Nanobody variants against a bacterial MIF

A glutamate on a helix of bacterial macrophage migration inhibitory factor (MIF) sat at the centre of this binding site, with two loops of a nanobody gathered around it. Glutamate offers a charged tip for hydrogen bonds and a short hydrocarbon stem for packing. Every structure and binding effect described here was computed by a predictive model, and none was measured.

Target sequence: MPYIEVKLAKQASRKQERILTEKLGEAITSVPGKTAAGLMVSISSDEHIYKGGEFLEYGAYVNVVFKTGVTRADCEKFNEAIFTIMEEDLKVPKENVYTTFQYCDDFGVQGKFL

Starting nanobody: QVQLQESGGGLVQAGGSLRLSCAASGYTGIFSGMAWYRQAPGKEREFVAAIFRSGFTNYADSVKGRFTISRDNAKNTVYLQMNSLKPEDTAVYYCAAARSVFKPGYDYWGQGTQVTVSS

In silico complex, binder last:
């Protein structure tokens, strides 16, 4: 049930999208109670991203939504994986990536309110 | 068809090192993930380490800094380098492999190799 929203300045190829989703799925397995099968990833490309007033040709924003109960240590480990994937596979330098982590008490999954 | 064969186990003194290998046969693709588990007598099987096709690794807290998992995708082989071994590392070590990270669990398991660490 974790949800990840990825906004990219430059359009990812189909191969890059498959790598991104596969590697996020691999990384999420290290977070207790999370599975790759339950992970939803949304990818938006051609986003107009400015940092410090400068347009980024290579930039990304990643928002991670967890149900409440995930530890800070697990989020820090997962965050490291996100930055690595962005730099190595999406060619986005770490300085041009922001991540945010949201924690929700209420989550709708498979037609049920948790 | 698919078989996992562990090797490299044995008797070693505390503080010593061992390198385990696990070779897969009967599979033509590249496994999405490969892992090591261990089971001491009277205990449940516990996770030790995992490595994924991407190179991402995960370790149990009890082995971090002492054990290193690696893989050779061309040979469908996974390795476990075990350094600074302790008597509590004594167990049967099992290799596991998964075709897809998007399905829970591991599809294939080896028969295990014994590691005994004497004090």
């Amino acid at each position: 049930m974790p949800y990840i929203e990825v906004k990219l300045a430059k359009q990812a190829s189909r191969k890059q999208e498959r790598i991104l989703t596969e590697k996020l799925g691999e990384a999420i397995t290290s977070v207790p109670g999370k599975t790759a099968a339950g992970l939803m990833v949304s990818i938006s490309s051609d986003e107009h991203i400015y940092k410090g007033g400068e347009f980024l040709e290579y930039g990304a924003y990643v928002n991670v939504v967890f149900k409440t109960g995930v530890t800070r240590a697990d989020c820090e480990k997962f965050n490291e994986a996100i930055f690595t994937i962005m730099e190595e596979d999406l060619k986005v330098p770490k300085e041009n990536v922001y991540t945010t982590f949201q924690y929700c008490d209420d989550f709708g999954v498979q037609g049920k309110f948790l | 068809q698919v078989q996992l064969q562990e090797s490299g186990g044995g008797l070693v003194q505390a503080g010593g090192s061992l390198r385990l290998s696990c070779a897969a046969s009967g599979y033509t693709g590249i496994f999405s993930g490969m892992a090591w588990y261990r089971q001491a007598p009277g205990k449940e099987r516990e996770f030790v380490a995992a490595i994924f096709r991407s190179g991402f690794t995960n370790y149990a807290d009890s082995v971090k800094g002492r054990f290193t998992i690696s893989r050779d995708n061309a040979k469908n082989t996974v390795y476990l380098q075990m350094n600074s071994l302790k008597p509590e590392d004594t167990a049967v070590y099992y290799c596991a492999a998964a075709r897809s990270v998007f399905k829970p669990g591991y599809d294939y398991w080896g028969q295990g190799t014994q590691v005994t660490v004497s004090s």

Numbering runs sequentially along each chain and follows no antibody scheme. The central glutamate was target E26. The binder's CDR2 loop lay against it and target E22, K23, A27 and S30, while CDR3 met E22, G25, E26 and A36. Each variant was compared with the current lead, initially the starting nanobody.

The first replacement was V to S at position 101 in CDR3, where valine rested on target E26 and A36. It was predicted to weaken binding. The nanobody could no longer be placed reliably, perhaps because small, polar serine could not supply the same nonpolar packing.

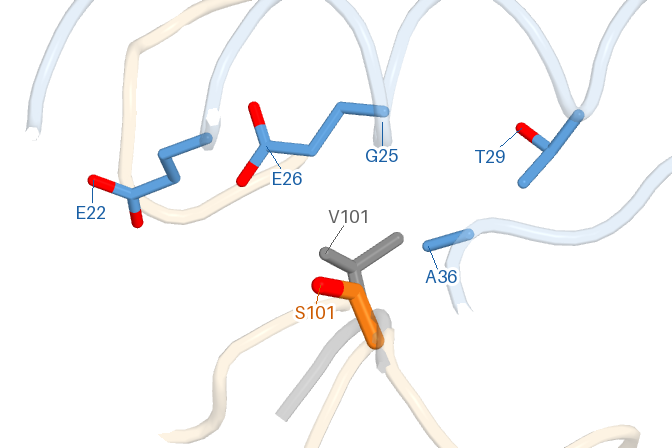
V to S at position 101, with the old side chain gray, the new one orange, and target residues, including E26 and A36, blue. In every panel, a dashed line is a polar contact in that particular model; a bond that most other predictions lack is treated as absent in the text.

In CDR2, S to N at position 54 changed a serine that touched target K23 and hydrogen-bonded to E26. Predicted affinity fell. No dependable binding arrangement emerged, so a poor fit of the longer amide was only a possible cause.

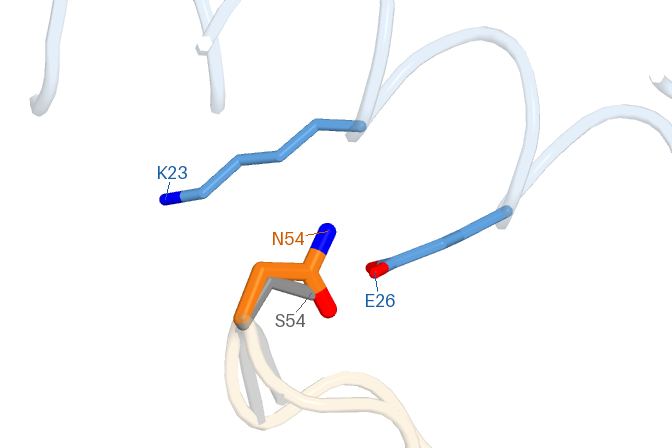
S to N at position 54, laid onto the earlier design's pose beside target K23 and E26.

One variant combined S to L at position 54 with V to I at position 101, altering the same contacts with target K23, E26 and A36. It outperformed the start in silico and became the current lead. Binder L54 packed against target E22, K23 and E26, with a backbone hydrogen bond to E26, while I101 added target G25 to valine's contacts. Larger nonpolar side chains probably covered the helix more fully, although neither replacement could be credited alone.

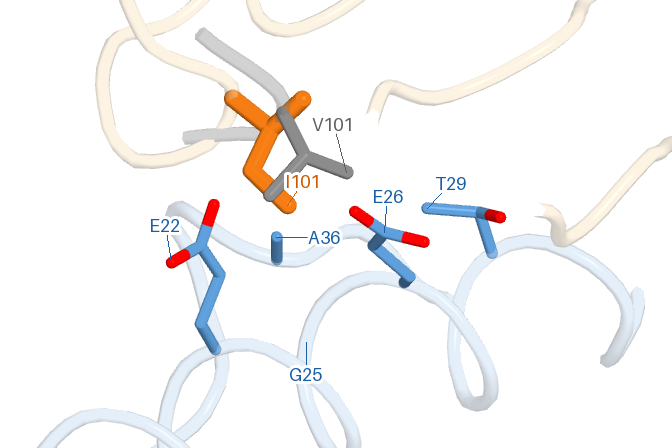
V to I at position 101 near target G25, E26 and A36.

Next came N to Q at position 58 in CDR2. The asparagine hydrogen-bonded to the backbone of target T29 and leaned on S30. The replacement was predicted to be harmful. Glutamine kept the bond but packed against T29 in place of S30, and binder P104 lost contact with target A37. Accommodating the extra methylene may have shifted the nanobody.

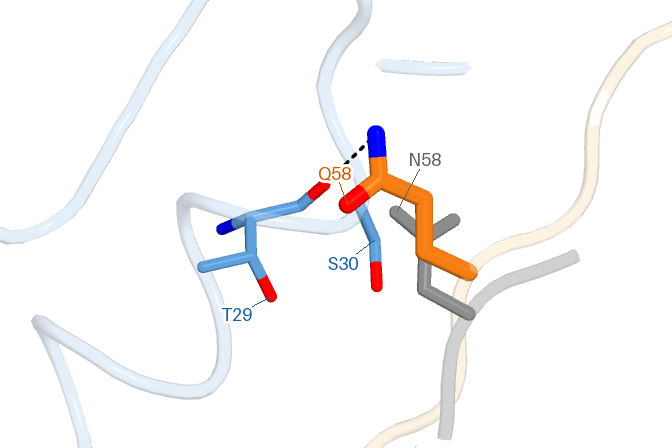
N to Q at position 58 beside target T29 and S30.

F to N at position 56 in CDR2 was paired with K to W at position 103 in CDR3. The phenylalanine lay across target K23, E26, A27 and A81, whereas the lysine only grazed A37. Predicted affinity fell sharply, and the model gave no trustworthy pose. Losing the broad aromatic contact was a plausible cause, but the bulky tryptophan could also have contributed.

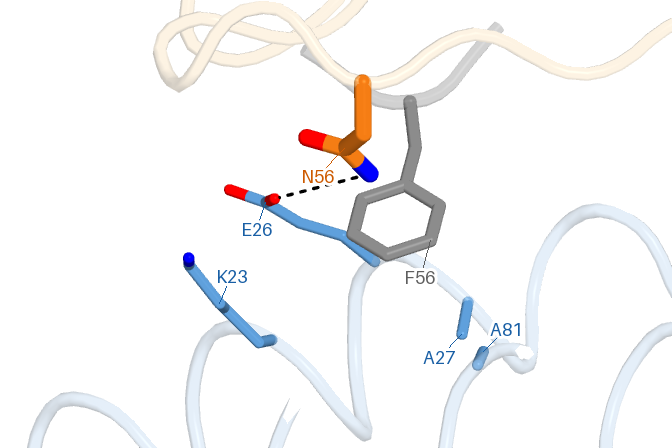
F to N at position 56 among target K23, E26, A27 and A81.

R to S at position 53 replaced the CDR2 arginine that formed a salt bridge with target E22. This was predicted to weaken binding greatly. The complex became uncertain, suggesting that arginine's charge or length helped seat the loop beside this acidic stretch.

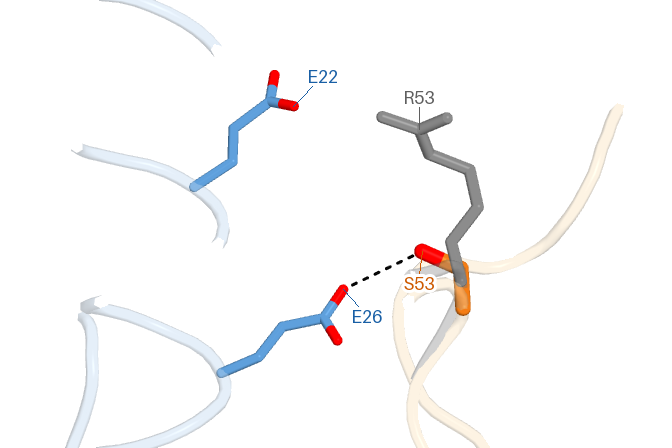
R to S at position 53 near target E22 and E26.

In CDR1, S to G at position 32 changed a residue with no consistent target contact. Predicted affinity rose, and the current lead now carried G32 along with L54 and I101. Glycine made no lasting contact either, so the contacts did not explain the gain. Its backbone freedom may have let the loop settle differently.

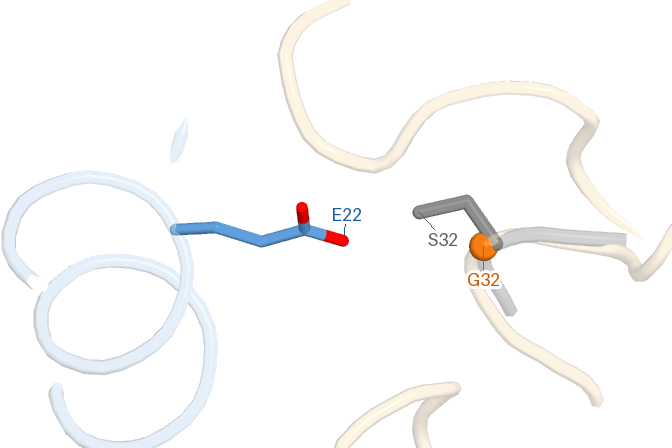
S to G at position 32, shown with target E22.

F to L at position 56 exchanged the ring that covered target K23, E26, A27 and A81, at a residue that also had a backbone hydrogen bond to E26. The variant underperformed in silico. Leucine retained only the packing on E26 and A27, and binder N58 lost its bond to target T29. Nonpolar character alone seemed insufficient without the ring's reach.

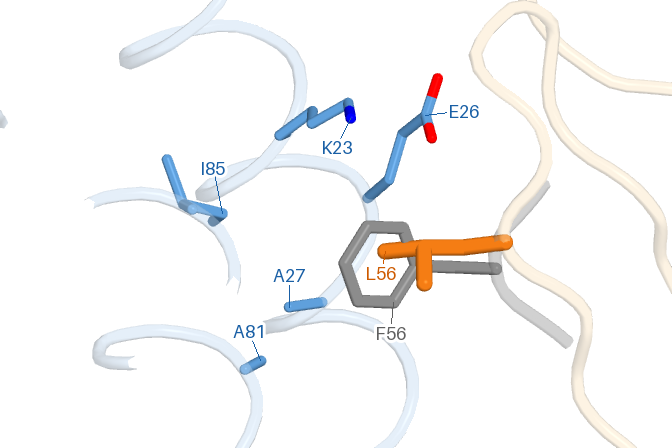
F to L at position 56 near target K23, E26, A27 and A81.

With R to N at position 53, an amide replaced the arginine, which had both its salt bridge to target E22 and a backbone hydrogen bond to E26. The change was predicted to weaken binding. The backbone bond survived, but neutral asparagine could not form the bridge, a likely source of the loss.

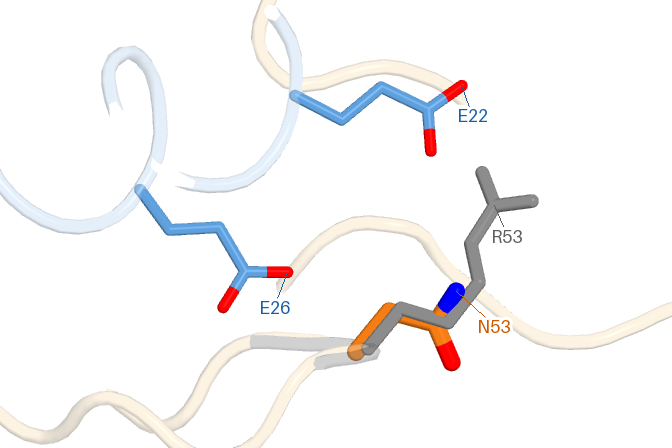
R to N at position 53 beside target E22 and E26.

L to I at position 54 swapped isomers where leucine packed against target E22, K23 and E26. Predicted affinity dropped steeply. Isoleucine kept the K23 and E26 contacts, including the backbone bond, but missed E22, and binder F56 lost its backbone bond to E26. Branching closer to the main chain may have disturbed how the loop lay on the helix.

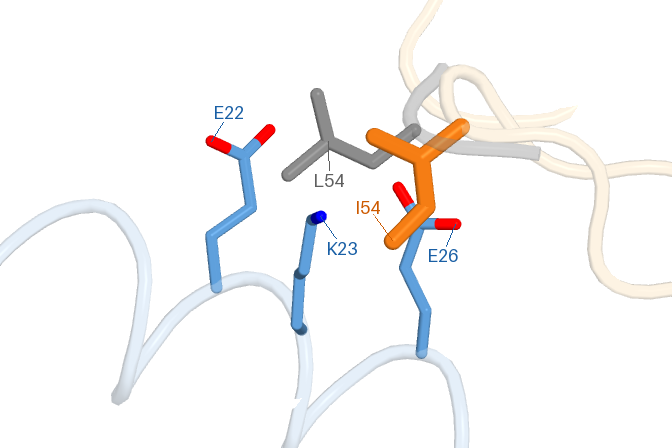
L to I at position 54 against target E22, K23 and E26.

The opposite swap, I to L at position 101, involved the residue resting on target G25, E26 and A36. It was predicted to be harmful. Leucine touched the same residues, so the contacts offered no explanation, though a finer difference in shape could have mattered.

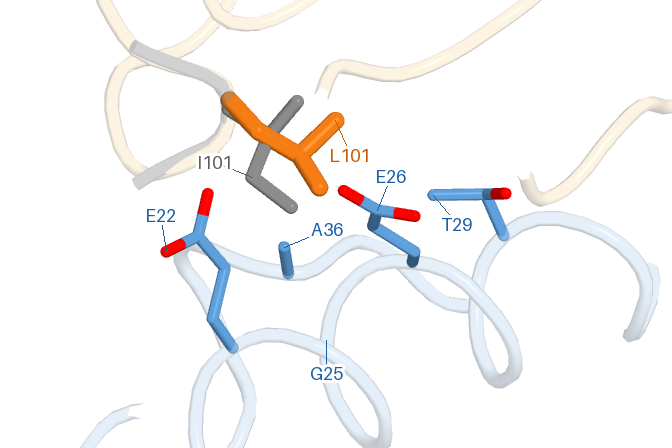
I to L at position 101 near target G25, E26 and A36.

F to Q at position 52 put a polar side chain where a CDR2 ring lay on target E26 and T29. This variant underperformed the current lead in silico. Glutamine kept that packing and added a hydrogen bond to T29. However, binder L54 lost contact with target E22, and binder F56 and N58 lost their hydrogen bonds to E26 and T29, respectively. The new bond apparently did not repay the cost of placing an amide in this packed spot.

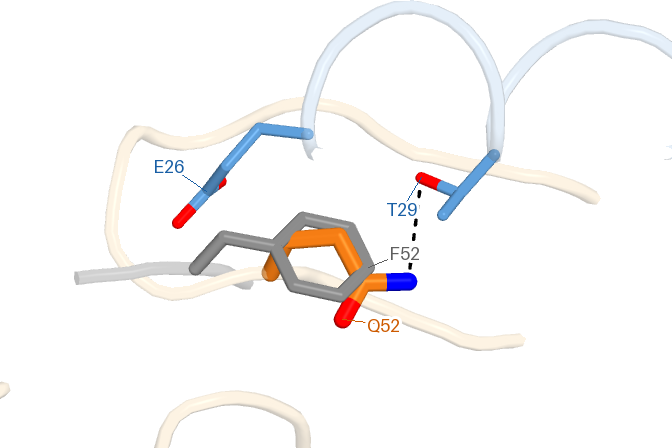
F to Q at position 52 beside target E26 and T29.

G to T at position 33 added a side chain at a CDR1 site that did not regularly touch the target. Predicted affinity was essentially unchanged, and the current lead kept glycine. Threonine made no persistent contact either, which probably explained the tolerance.

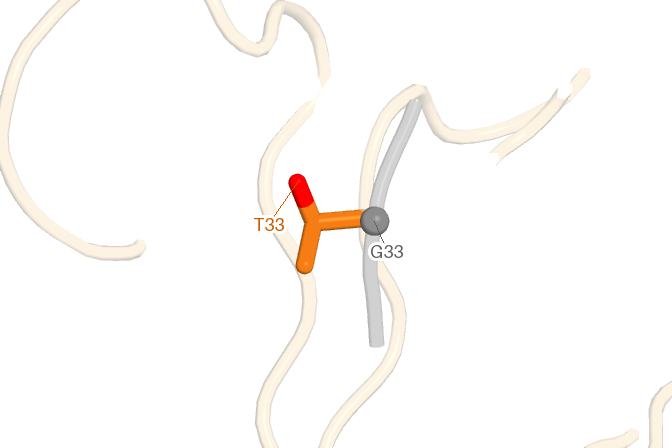
G to T at position 33, with no target residue close enough to draw.

F to V at position 52 replaced the ring on target E26 and T29 with a small branched side chain. It was predicted to strengthen binding, and V52 joined the current lead. Valine preserved that packing, yet binder R53 lost its salt bridge to target E22, L54 lost its E22 contact, and F56 lost its backbone bond to E26. These losses did not explain a gain, but they showed that those interactions were dispensable in this setting. A compact nonpolar residue may simply have fitted better than either a ring or an amide.

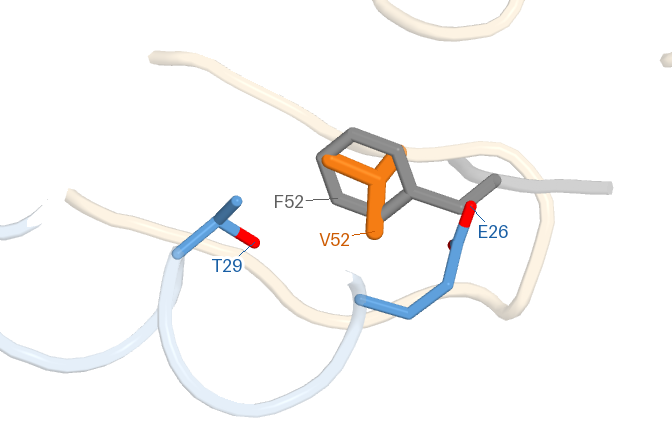
F to V at position 52 beside target E26 and T29.

I to H at position 101 changed a residue that now packed against target E26 and A36 and shared a backbone-to-backbone hydrogen bond with A37. The replacement was predicted to be very harmful. No reliable placement remained. As with serine, a more polar side chain seemed ill suited to this patch, and the flat ring may also have fitted poorly.

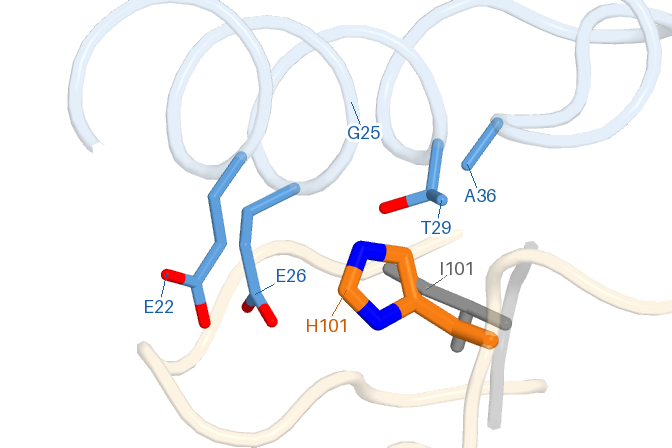
I to H at position 101 near target G25, E26 and A36.

L to S at position 54 was combined with K to E at position 103. Leucine packed against target K23 and E26 and had a backbone bond to E26, while lysine brushed A37. The pair was predicted to weaken binding substantially. Binder S54 hydrogen-bonded to E26 without leucine's packing, binder E103 still only skimmed A37, and R53 lost its backbone bond to E26. Both reduced packing and added negative charge near an acidic site could have contributed.

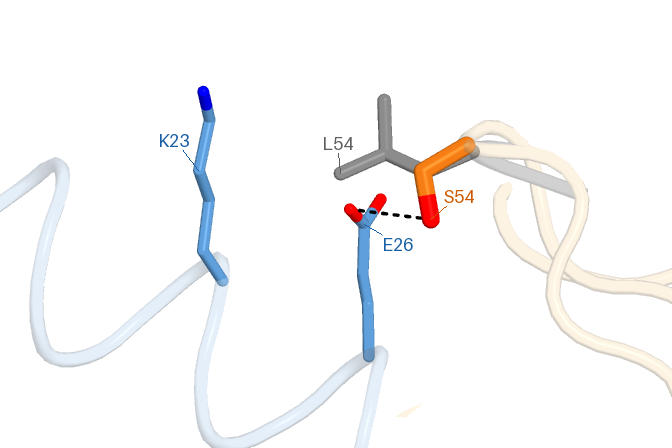
L to S at position 54 beside target K23 and E26.

Another variant joined L to S at position 54 with G to D at position 105 in CDR3. Leucine covered target K23 and E26, and the glycine had no stable target contact. Predicted affinity fell. Serine again offered just a hydrogen bond to E26, and binder D105 found no steady partner. Binder R53 lost its backbone bond to E26, and F56 slipped off target A81. The shared serine was a reasonable suspect in both variants, although neither isolated it.

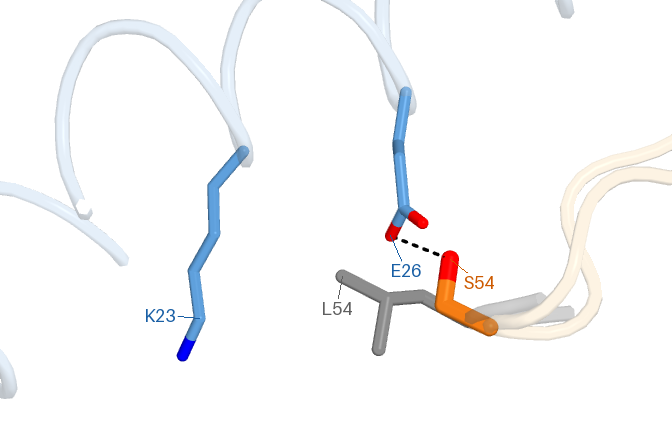
L to S at position 54, shown with target K23 and E26.

F to T at position 56 came together with T to I at position 57 in CDR2. The ring now spanned target E26, A27, S30 and A81, while its neighbour hardly reached S30. The variant underperformed by a wide margin in silico and had no convincing bound pose. This agreed with the other losses of the ring, though the effect of I57 could not be separated.

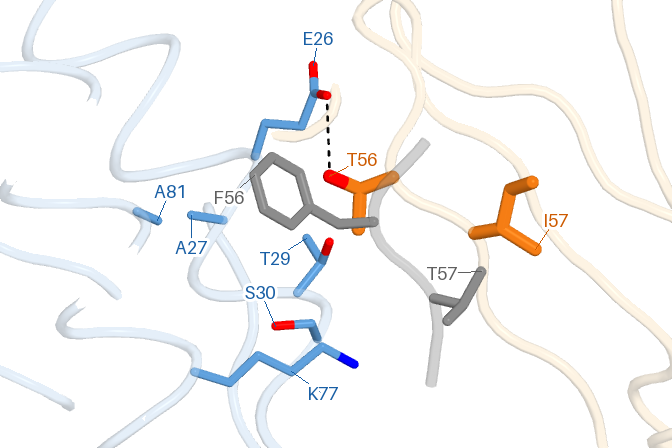
F to T at position 56 and T to I at position 57 near target E26, A27, S30 and A81.

The best design overall carried G32, V52, L54 and I101. Its predicted binding was far stronger than that of the start, and its interface was modelled with confidence.

Final nanobody: QVQLQESGGGLVQAGGSLRLSCAASGYTGIFGGMAWYRQAPGKEREFVAAIVRLGFTNYADSVKGRFTISRDNAKNTVYLQMNSLKPEDTAVYYCAAARSIFKPGYDYWGQGTQVTVSS

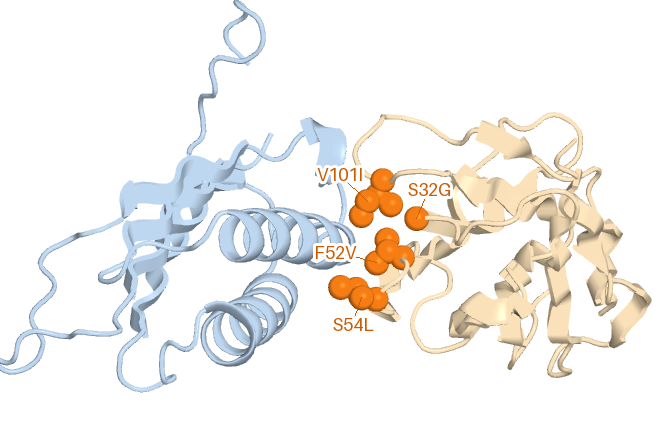
The whole final complex, with the target pale blue, the binder pale orange and side chains that differ from the start as orange spheres.

Against this target, the predictions favored surrounding E26 with closely fitting nonpolar side chains, supported by backbone hydrogen bonds. In the binder's CDR2, that meant compact valine at 52, leucine at 54 over target K23, and phenylalanine at 56 reaching target A27 and A81. Arginine was preferred at 53, although its salt bridge was absent from the final complex, and asparagine at 58 suited the backbone of target T29. In CDR3, isoleucine was favored at 101 against target E26 and A36. Binder F102 packed against target E22, G25 and A36 but was never varied. Glycine at binder position 32 helped without a steady contact.

The predictions argued against polar residues at binder positions 52 and 101, and probably 54, against giving up the ring at 56, and against shortening 53 or lengthening 58. Shape counted as well as polarity: leucine and isoleucine were not interchangeable at either 54 or 101, and an added hydrogen bond was no guarantee of higher predicted affinity.